The target is a nonstructural protein from Microvirus sp.

Target sequence: MLKDMFTVFDAAAKTFCIPFFSENISTAMRAFQYAANDPQSEISKYPADYTLFHFGTFDHSTCEITTITPAALANALTLVIKPEVNTDV

Starting nanobody, numbered sequentially along the chain: QVQLVESGGGLVQTGDSLRLSCAASGRTSSIAEMGWFRQAPGKERELVAAIIWSTGTTYYADFAKGRFTISRDNAKNMLYLRMSSLKPEDTAVYYCAALVVDTDDGEREVKWYWGQGTQVTVSS

This is the structural model for those sequences.
């Protein structure tokens, strides 16, 4: 079985963050969107600076890593969700 | 390095439909995401809809769900927004935006480019 490998690019620092694994692109996107909407995260404070990238896979059966040219999946600016009711703190 | 030109705005009535177009030119092979944002007078610019260029995955603001459809034509580097059931609250300047990723030679630059905007006015 393959796990996908992701990282986040920080445009202000011009660096890729420490990479992480996810089951697939959808689960990585969900985690990234959650971070973009967490008011304590740097991503939520400067969402235009953070871009999620997919750059490879890890094979659980063989321990092989296969890389690709890093592909941008989404910038956090387009993932910020405005609440329908602004009652939470 | 990327230029975005919006068109299709105008004055329409409540309930009408309208299609916005955005032509991308320049270094379009580096576009990773495109979207529409809008800004009404006295309000902050807000996301309307976005599309991931590689996958076609779309995102919509809550007010746009069910009424607006983002689409693209990769061969022509065109982005579209079909707006239906328009309301006076939809009156705004609509901006096309493109996320450009420059991955050449370790010079990593990821930046949004913006069009000049097109006015949409919905009368009651």
């Amino acid at each position: 079985m393959l796990k996908d490998m992701f990282t986040v690019f920080d445009a202000a620092a011009k660096t890729f963050c420490i990479p992480f694994f996810s089951e697939n692109i959808s689960t990585a996107m969900r985690a990234f969107q959650y971070a973009a909407n967490d008011p304590q995260s740097e991503i939520s404070k400067y969402p235009a600076d953070y871009t999620l990238f997919h750059f490879g896979t890890f094979d659980h059966s063989t321990c092989e890593i296969t890389t690709i040219t890093p592909a941008a999946l989404a910038n956090a600016l387009t993932l910020v969700i405005k609440p329908e009711v602004n009652t939470d703190v | 390095q990327v230029q975005l030109v919006e068109s299709g705005g105008g004055l329409v009535q409540t309930g009408d439909s309208l299609r916005l177009s955005c032509a991308a030119s320049g270094r379009t092979s580096s576009i990773a995401e495109m979207g529409w944002f809008r800004q009404a007078p006295g309000k902050e610019r807000e996301l309307v809809a976005a599309i991931i260029w590689s996958t076609g995955t779309t995102y919509y603001a809550d007010f746009a769900k069910g009424r607006f459809t983002i689409s693209r034509d990769n061969a022509k580097n065109m982005l579209y927004l079909r707006m239906s059931s328009l309301k006076p609250e939809d009156t705004a300047v609509y901006y096309c935006a493109a996320l450009v990723v420059d991955t050449d030679d370790g010079e990593r630059e990821v930046k949004w480019y913006w069009g000049q905007g097109t006015q949409v006015t919905v009368s009651s």

All structures and binding outcomes here are computed predictions, not measurements.

## Trial 1: E33H

The binder's E33 lies in CDR1. Can histidine take its place?

Result: Predicted binding is greatly reduced. E33 hydrogen-bonds to the target's T78 and the backbone of N75, whereas the histidine variant has no reliable modelled pose. The ring probably cannot reproduce the carboxylate's bonding geometry. The starting design remains the template, the design on which the next swap is made.

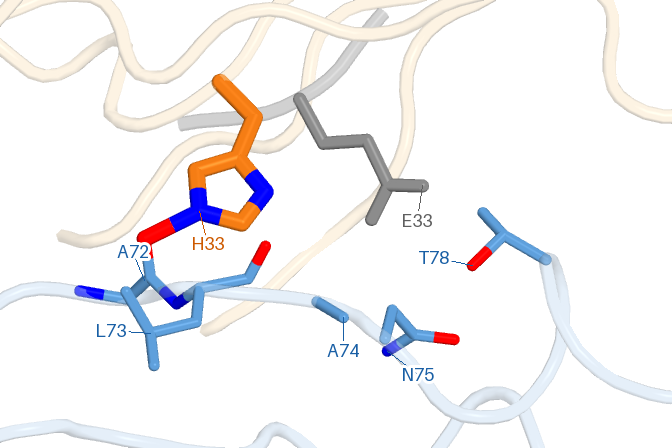
E33H near the target's A74, N75 and T78, with the old side chain gray, the new one orange and target residues blue. The close-ups each come from a single predicted structure, whose polar contacts are dashed; only those that persist from model to model count as bonds in the text.

## Trial 2: Y59L

What happens when the binder's Y59, in CDR2, becomes leucine?

Result: Predicted binding is improved. Tyrosine rests against the target's helical residues M29 and L79. Leucine keeps L79 and reaches T78, while the binder's I52 picks up M29. A smaller nonpolar side chain may let these surfaces settle together more closely. Y59L joins the template.

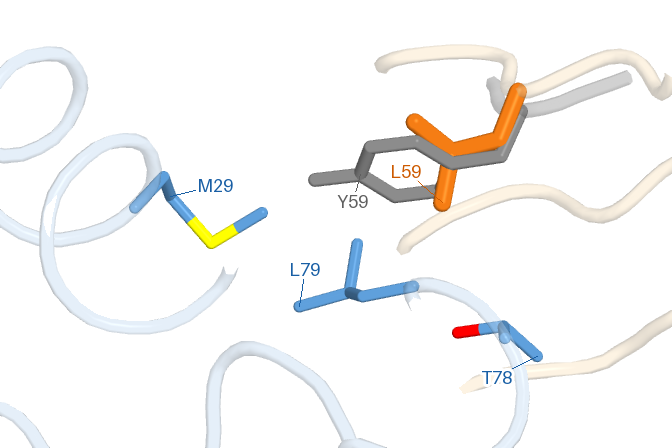
Y59L with the target's M29, T78 and L79.

## Trial 3: E33N

Can asparagine, another polar residue, stand in for the binder's E33?

Result: The swap is computed to be strongly unfavorable. No dependable pose emerges. Asparagine can form hydrogen bonds, but it is shorter and uncharged, so it may fail to engage the target's N75 and T78 as glutamate does.

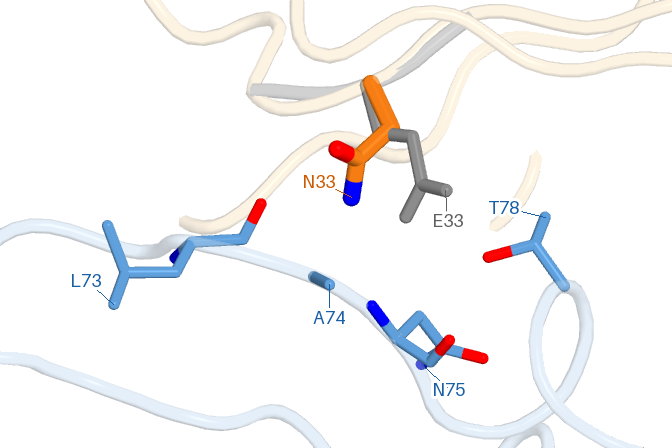
E33N, laid onto the earlier design's pose, near the target's N75 and T78.

## Trial 4: V110F

In CDR3, the binder's V110 meets the target's strand residues F9, T51 and F53. How does phenylalanine fare here?

Result: Predicted binding is sharply reduced. The ring touches F9 and F53 but loses T51. Elsewhere, the binder's V101 gains the target's A72, and framework residue F37 loses T78. Aromatic neighbors do not guarantee room for another ring, and this site seems shaped for compact valine.

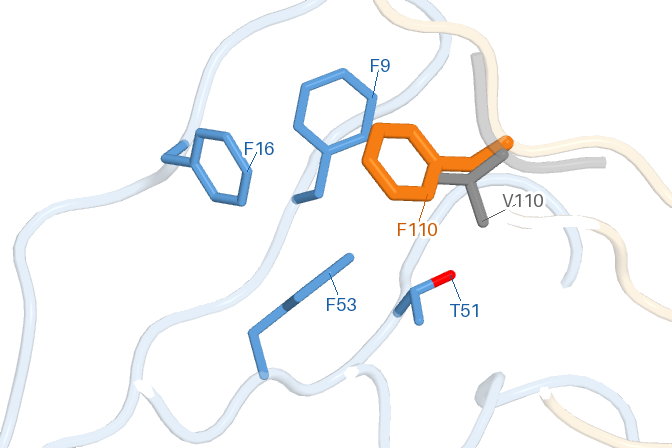
V110F among the target's F9, F16, T51 and F53.

## Trial 5: S54V

Does it matter if the binder's S54, in CDR2, becomes valine?

Result: Predicted binding is essentially unchanged. Both side chains only graze the target's A72 and L73, although the binder's T55 now touches I25. Position 54 appears too peripheral for the swap to count, and the template keeps serine.

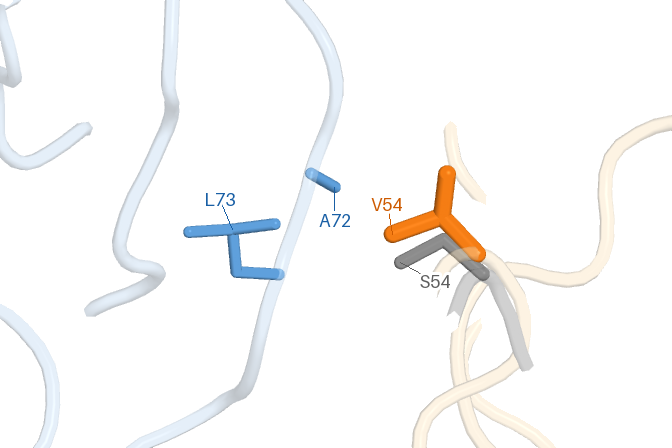
S54V beside the target's A72 and L73.

## Trial 6: A32V

The binder's A32, in CDR1, just brushes the target's A72 and L73. What does valine do there?

Result: Predicted binding is reduced. Valine sits more firmly against A72, but the binder's V110 loses the target's F53. The local gain may come at the expense of CDR3 packing, and alanine stays.

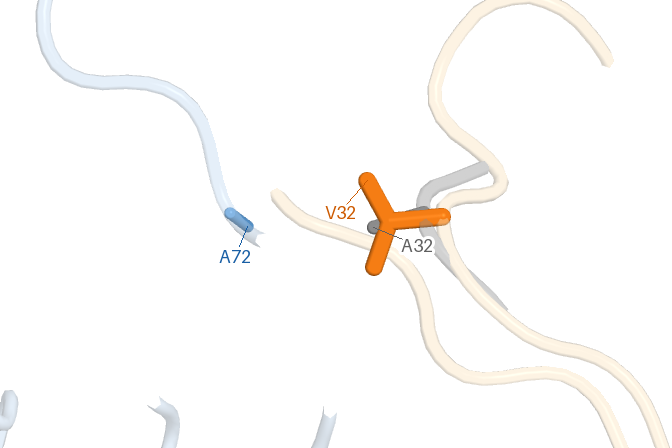
A32V next to the target's A72.

## Trial 7: A32S

And what if the binder's A32 becomes serine?

Result: This swap is computed to be unfavorable. Serine makes only glancing contact with the target's A72, and the binder's V101 gains contact with that same residue. These small changes do not explain the decline, and the template stands.

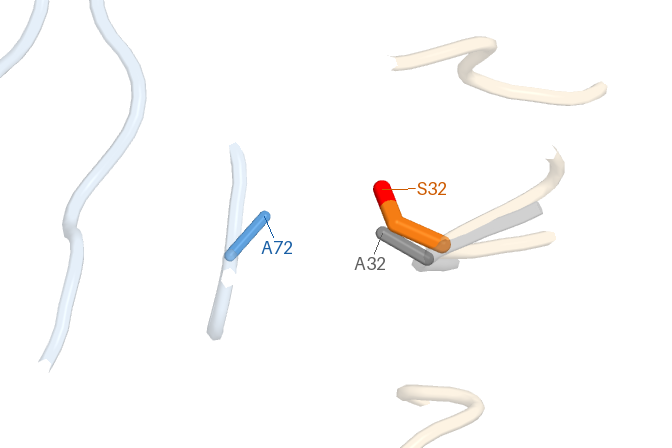
A32S next to the target's A72.

## Trial 8: R108Y

The binder's R108, in CDR3, lies against the target's F9 and F16. How does tyrosine compare?

Result: The swap is computed to be favorable. Tyrosine keeps those contacts and extends to F53 and the loop residue P70. A flat ring likely suits this phenylalanine-rich patch better than a flexible, charged side chain. The template now carries Y59L/R108Y.

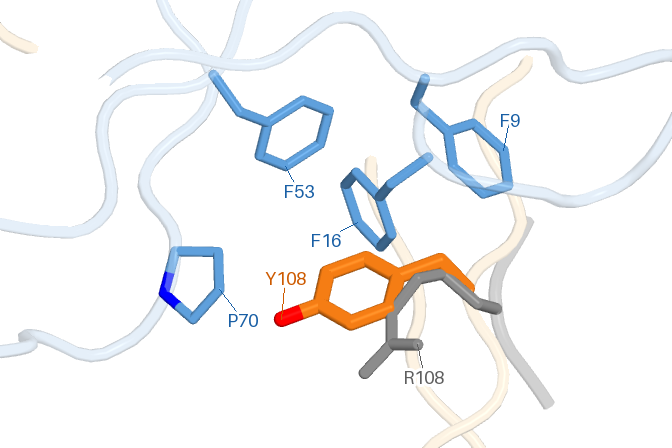
R108Y with the target's F9, F16, F53 and P70.

## Trial 9: S54F

What does a large aromatic side chain do in place of the binder's S54?

Result: Predicted binding stays about the same. Phenylalanine lies against the target's A71 and L73, where serine hardly reaches the surface. As with valine, a more hydrophobic residue at this apparent edge of the interface brings no clear benefit, so S54 remains.

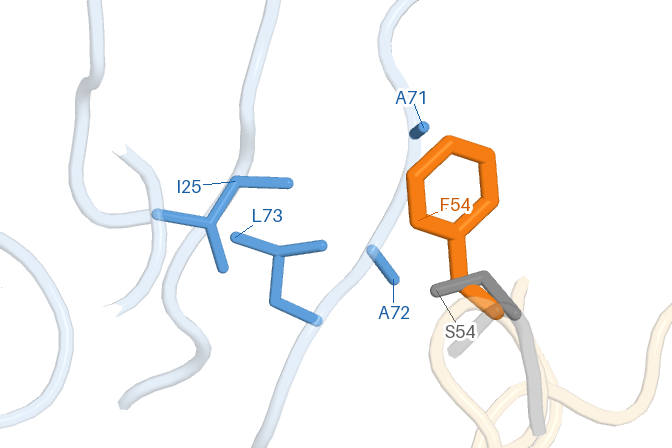
S54F near the target's I25, A71, A72 and L73.

## Trial 10: V101W

The binder's V101, in CDR3, touches the target's F53. What follows if it grows to tryptophan?

Result: Predicted binding is reduced. Tryptophan retains F53 and adds A71 and A72, so the contacts alone do not account for the outcome. Its bulk may strain the loop, and the template keeps valine.

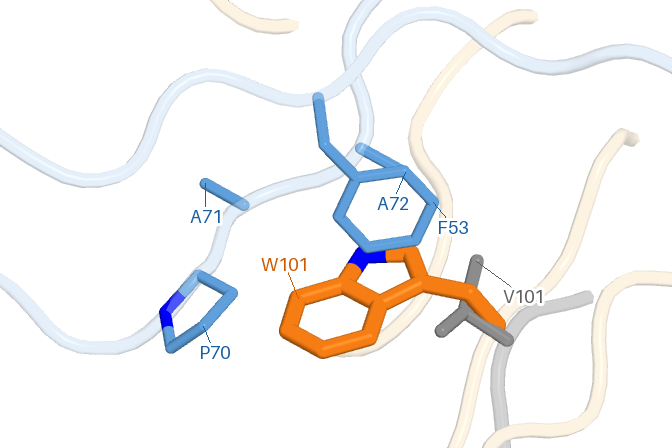
V101W with the target's F53, P70, A71 and A72.

## Trial 11: A32V/I52R/V110T

How does the binder respond to A32V/I52R/V110T, with a swap in each CDR?

Result: The combination is computed to be unfavorable. V32 presses on the target's A72. R52 hydrogen-bonds to the L73 backbone but gives up isoleucine's packing against M29, L73 and A74. T110 keeps only F9, and the binder's L59 loses L79. Lost nonpolar packing is a plausible cause, though the cost cannot be divided among the swaps. None is kept.

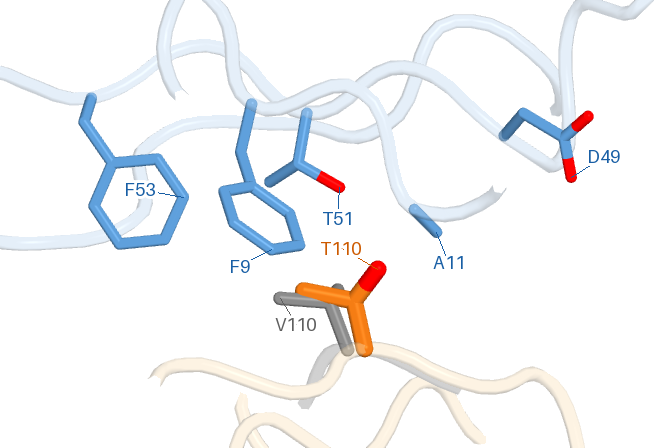
V110T, one of the combined swaps, near the target's F9, T51 and F53.

## Trial 12: L99M

The binder's L99, in CDR3, rests on the target's loop residue N75. What changes with methionine?

Result: Predicted binding is reduced. Methionine keeps N75 and reaches T51, but the binder's V110 loses T51 and W112 loses A48. The longer side chain may disturb its neighbors while offering no strong hydrogen bond to these polar target residues. Leucine stays.

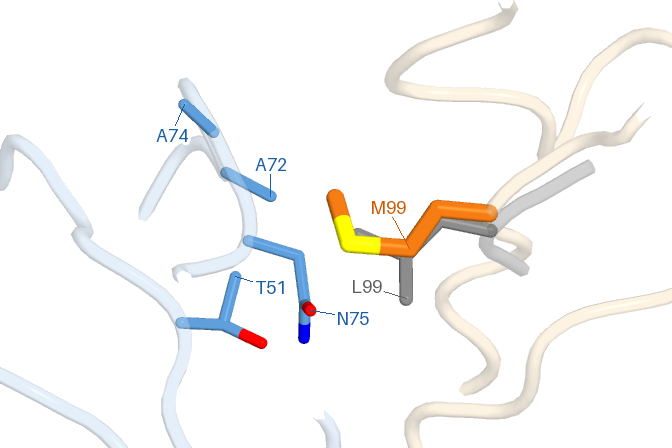
L99M with the target's T51, A72, A74 and N75.

## Trial 13: E33Y

Can tyrosine, with its hydroxyl group, replace the binder's E33?

Result: The swap is computed to be highly unfavorable. The variant cannot be placed on the target with confidence. Glutamate's hydrogen bonds to N75 and T78, and its packing on A74 and T78, seem to need a size and geometry that histidine, asparagine and tyrosine all lack.

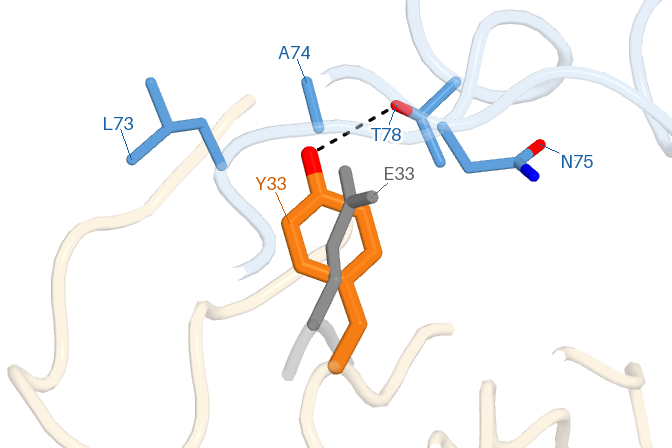
E33Y near the target's L73, A74, N75 and T78.

## Trial 14: V110M

How does flexible methionine do in place of the binder's V110?

Result: Predicted binding is much reduced. Methionine touches the target's F9, T51 and F53 just as valine does, so the contacts offer no explanation. Together with V110F, this suggests that the site prefers a short, branched side chain, which the template retains.

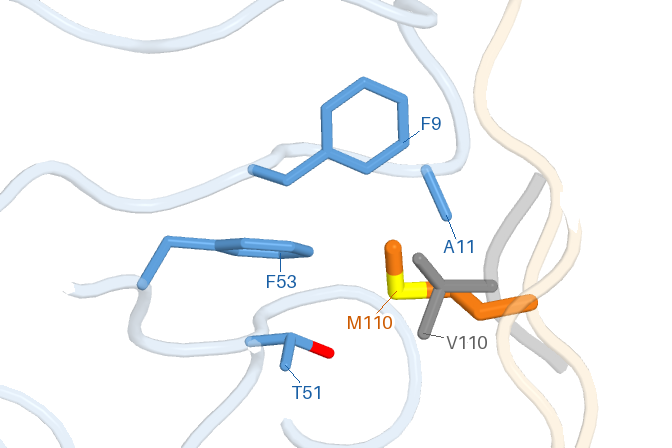
V110M with the target's F9, A11, T51 and F53.

## Trial 15: W112L

The binder's W112, in CDR3, spans the target's A48, N75, L77 and T78. What happens when it becomes leucine?

Result: The change is computed to be unfavorable. Leucine still meets A48, N75 and L77, but loses T78 and tryptophan's hydrogen bond to N75. With nothing replacing that bond, the loss probably matters, and W112 stays.

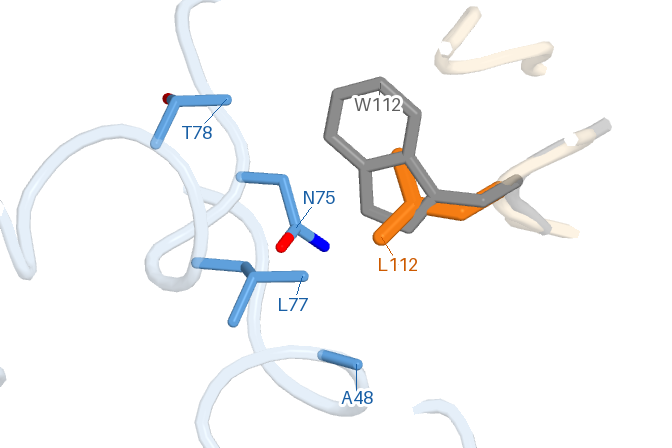
W112L with the target's A48, N75, L77 and T78.

## Trial 16: A32S/L99N/W112M

What comes of making A32S/L99N/W112M together in the binder?

Result: Predicted binding is improved. N99 keeps leucine's contact with the target's N75 and adds hydrogen bonds to T51 and N75. M112 touches only N75, S32 skims A72 and L73, and the binder's V110 loses T51.

Asparagine may take over the polar role that tryptophan gives up. However, neither L99N nor W112M is tried alone, and A32S alone is computed to be unfavorable on an earlier template, so the credit belongs to the set. All three swaps enter the template.

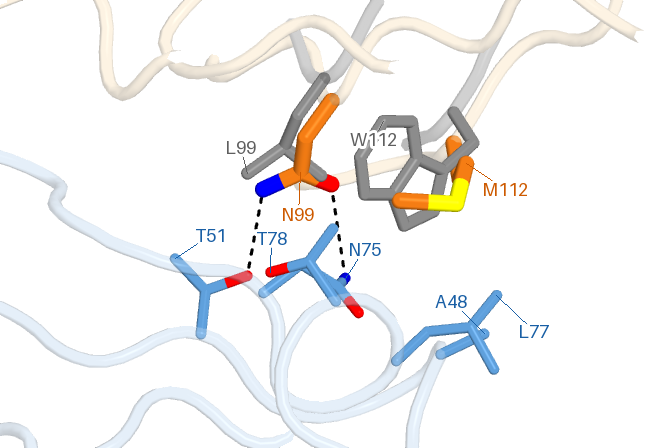
W112M and L99N with the target's A48, T51, N75, L77 and T78.

## Trial 17: A50P

The binder's A50, in CDR2, sits against the target's T78. What does proline do there?

Result: Predicted binding is greatly reduced. The pose shifts, and proline meets M29 and L79 instead. In the binder's framework, F37 trades the target's L77 for P83, L47 trades T78 for L79, and E44 still touches K82 but loses its salt bridge. Proline's constrained backbone may distort the surface that holds the target's helix. Alanine stays.

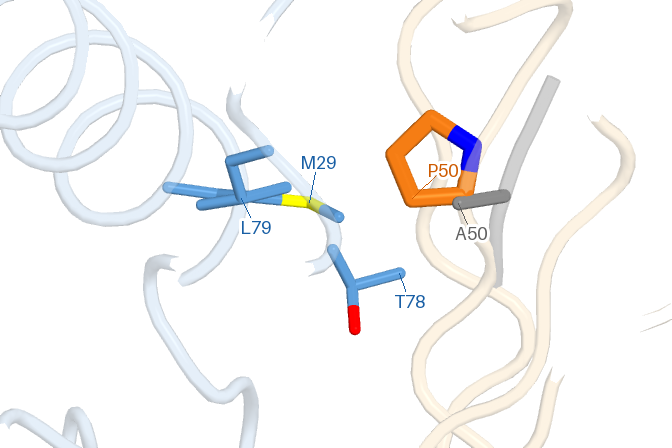
A50P, with the old binder laid onto the new pose, near the target's M29, T78 and L79.

## What this target wants

The best design carries A32S/Y59L/L99N/R108Y/W112M. Its predicted binding is greatly improved over the start, and its interface is modelled with confidence.

Final sequence: QVQLVESGGGLVQTGDSLRLSCAASGRTSSISEMGWFRQAPGKERELVAAIIWSTGTTLYADFAKGRFTISRDNAKNMLYLRMSSLKPEDTAVYYCAANVVDTDDGEYEVKMYWGQGTQVTVSS

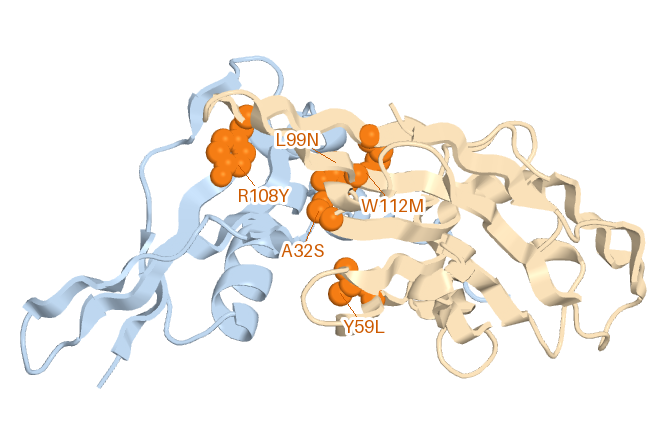
The whole final complex, with the target pale blue, the binder pale orange and side chains that differ from the start as orange spheres.

At the target's N75 and T78, the predictions favor precise hydrogen bonding, above all from the binder's E33. They also favor N99, which bonds to T51 and N75, though it is tested only alongside S32 and M112.

On the target's aromatic patch of F9, F16 and F53, they favor a tyrosine ring at binder position 108, with compact valines at 101 and 110. Around the target's M29 and L77 to L79, the preferred design offers nonpolar packing from A50, I52 and L59, supported by framework residues F37, L47 and W114. Modelled salt bridges join the binder's E44 to the target's K82, and E109 to K14, though neither is tested by a swap.

The predictions argue against replacing the binder's E33, enlarging V101 or V110, or putting proline at 50. Lone swaps at 32, 99 and 112 are also computed to be unfavorable in the forms tried, while position 54 accepts valine or phenylalanine without gain. Throughout, fit appears to matter more than added contact.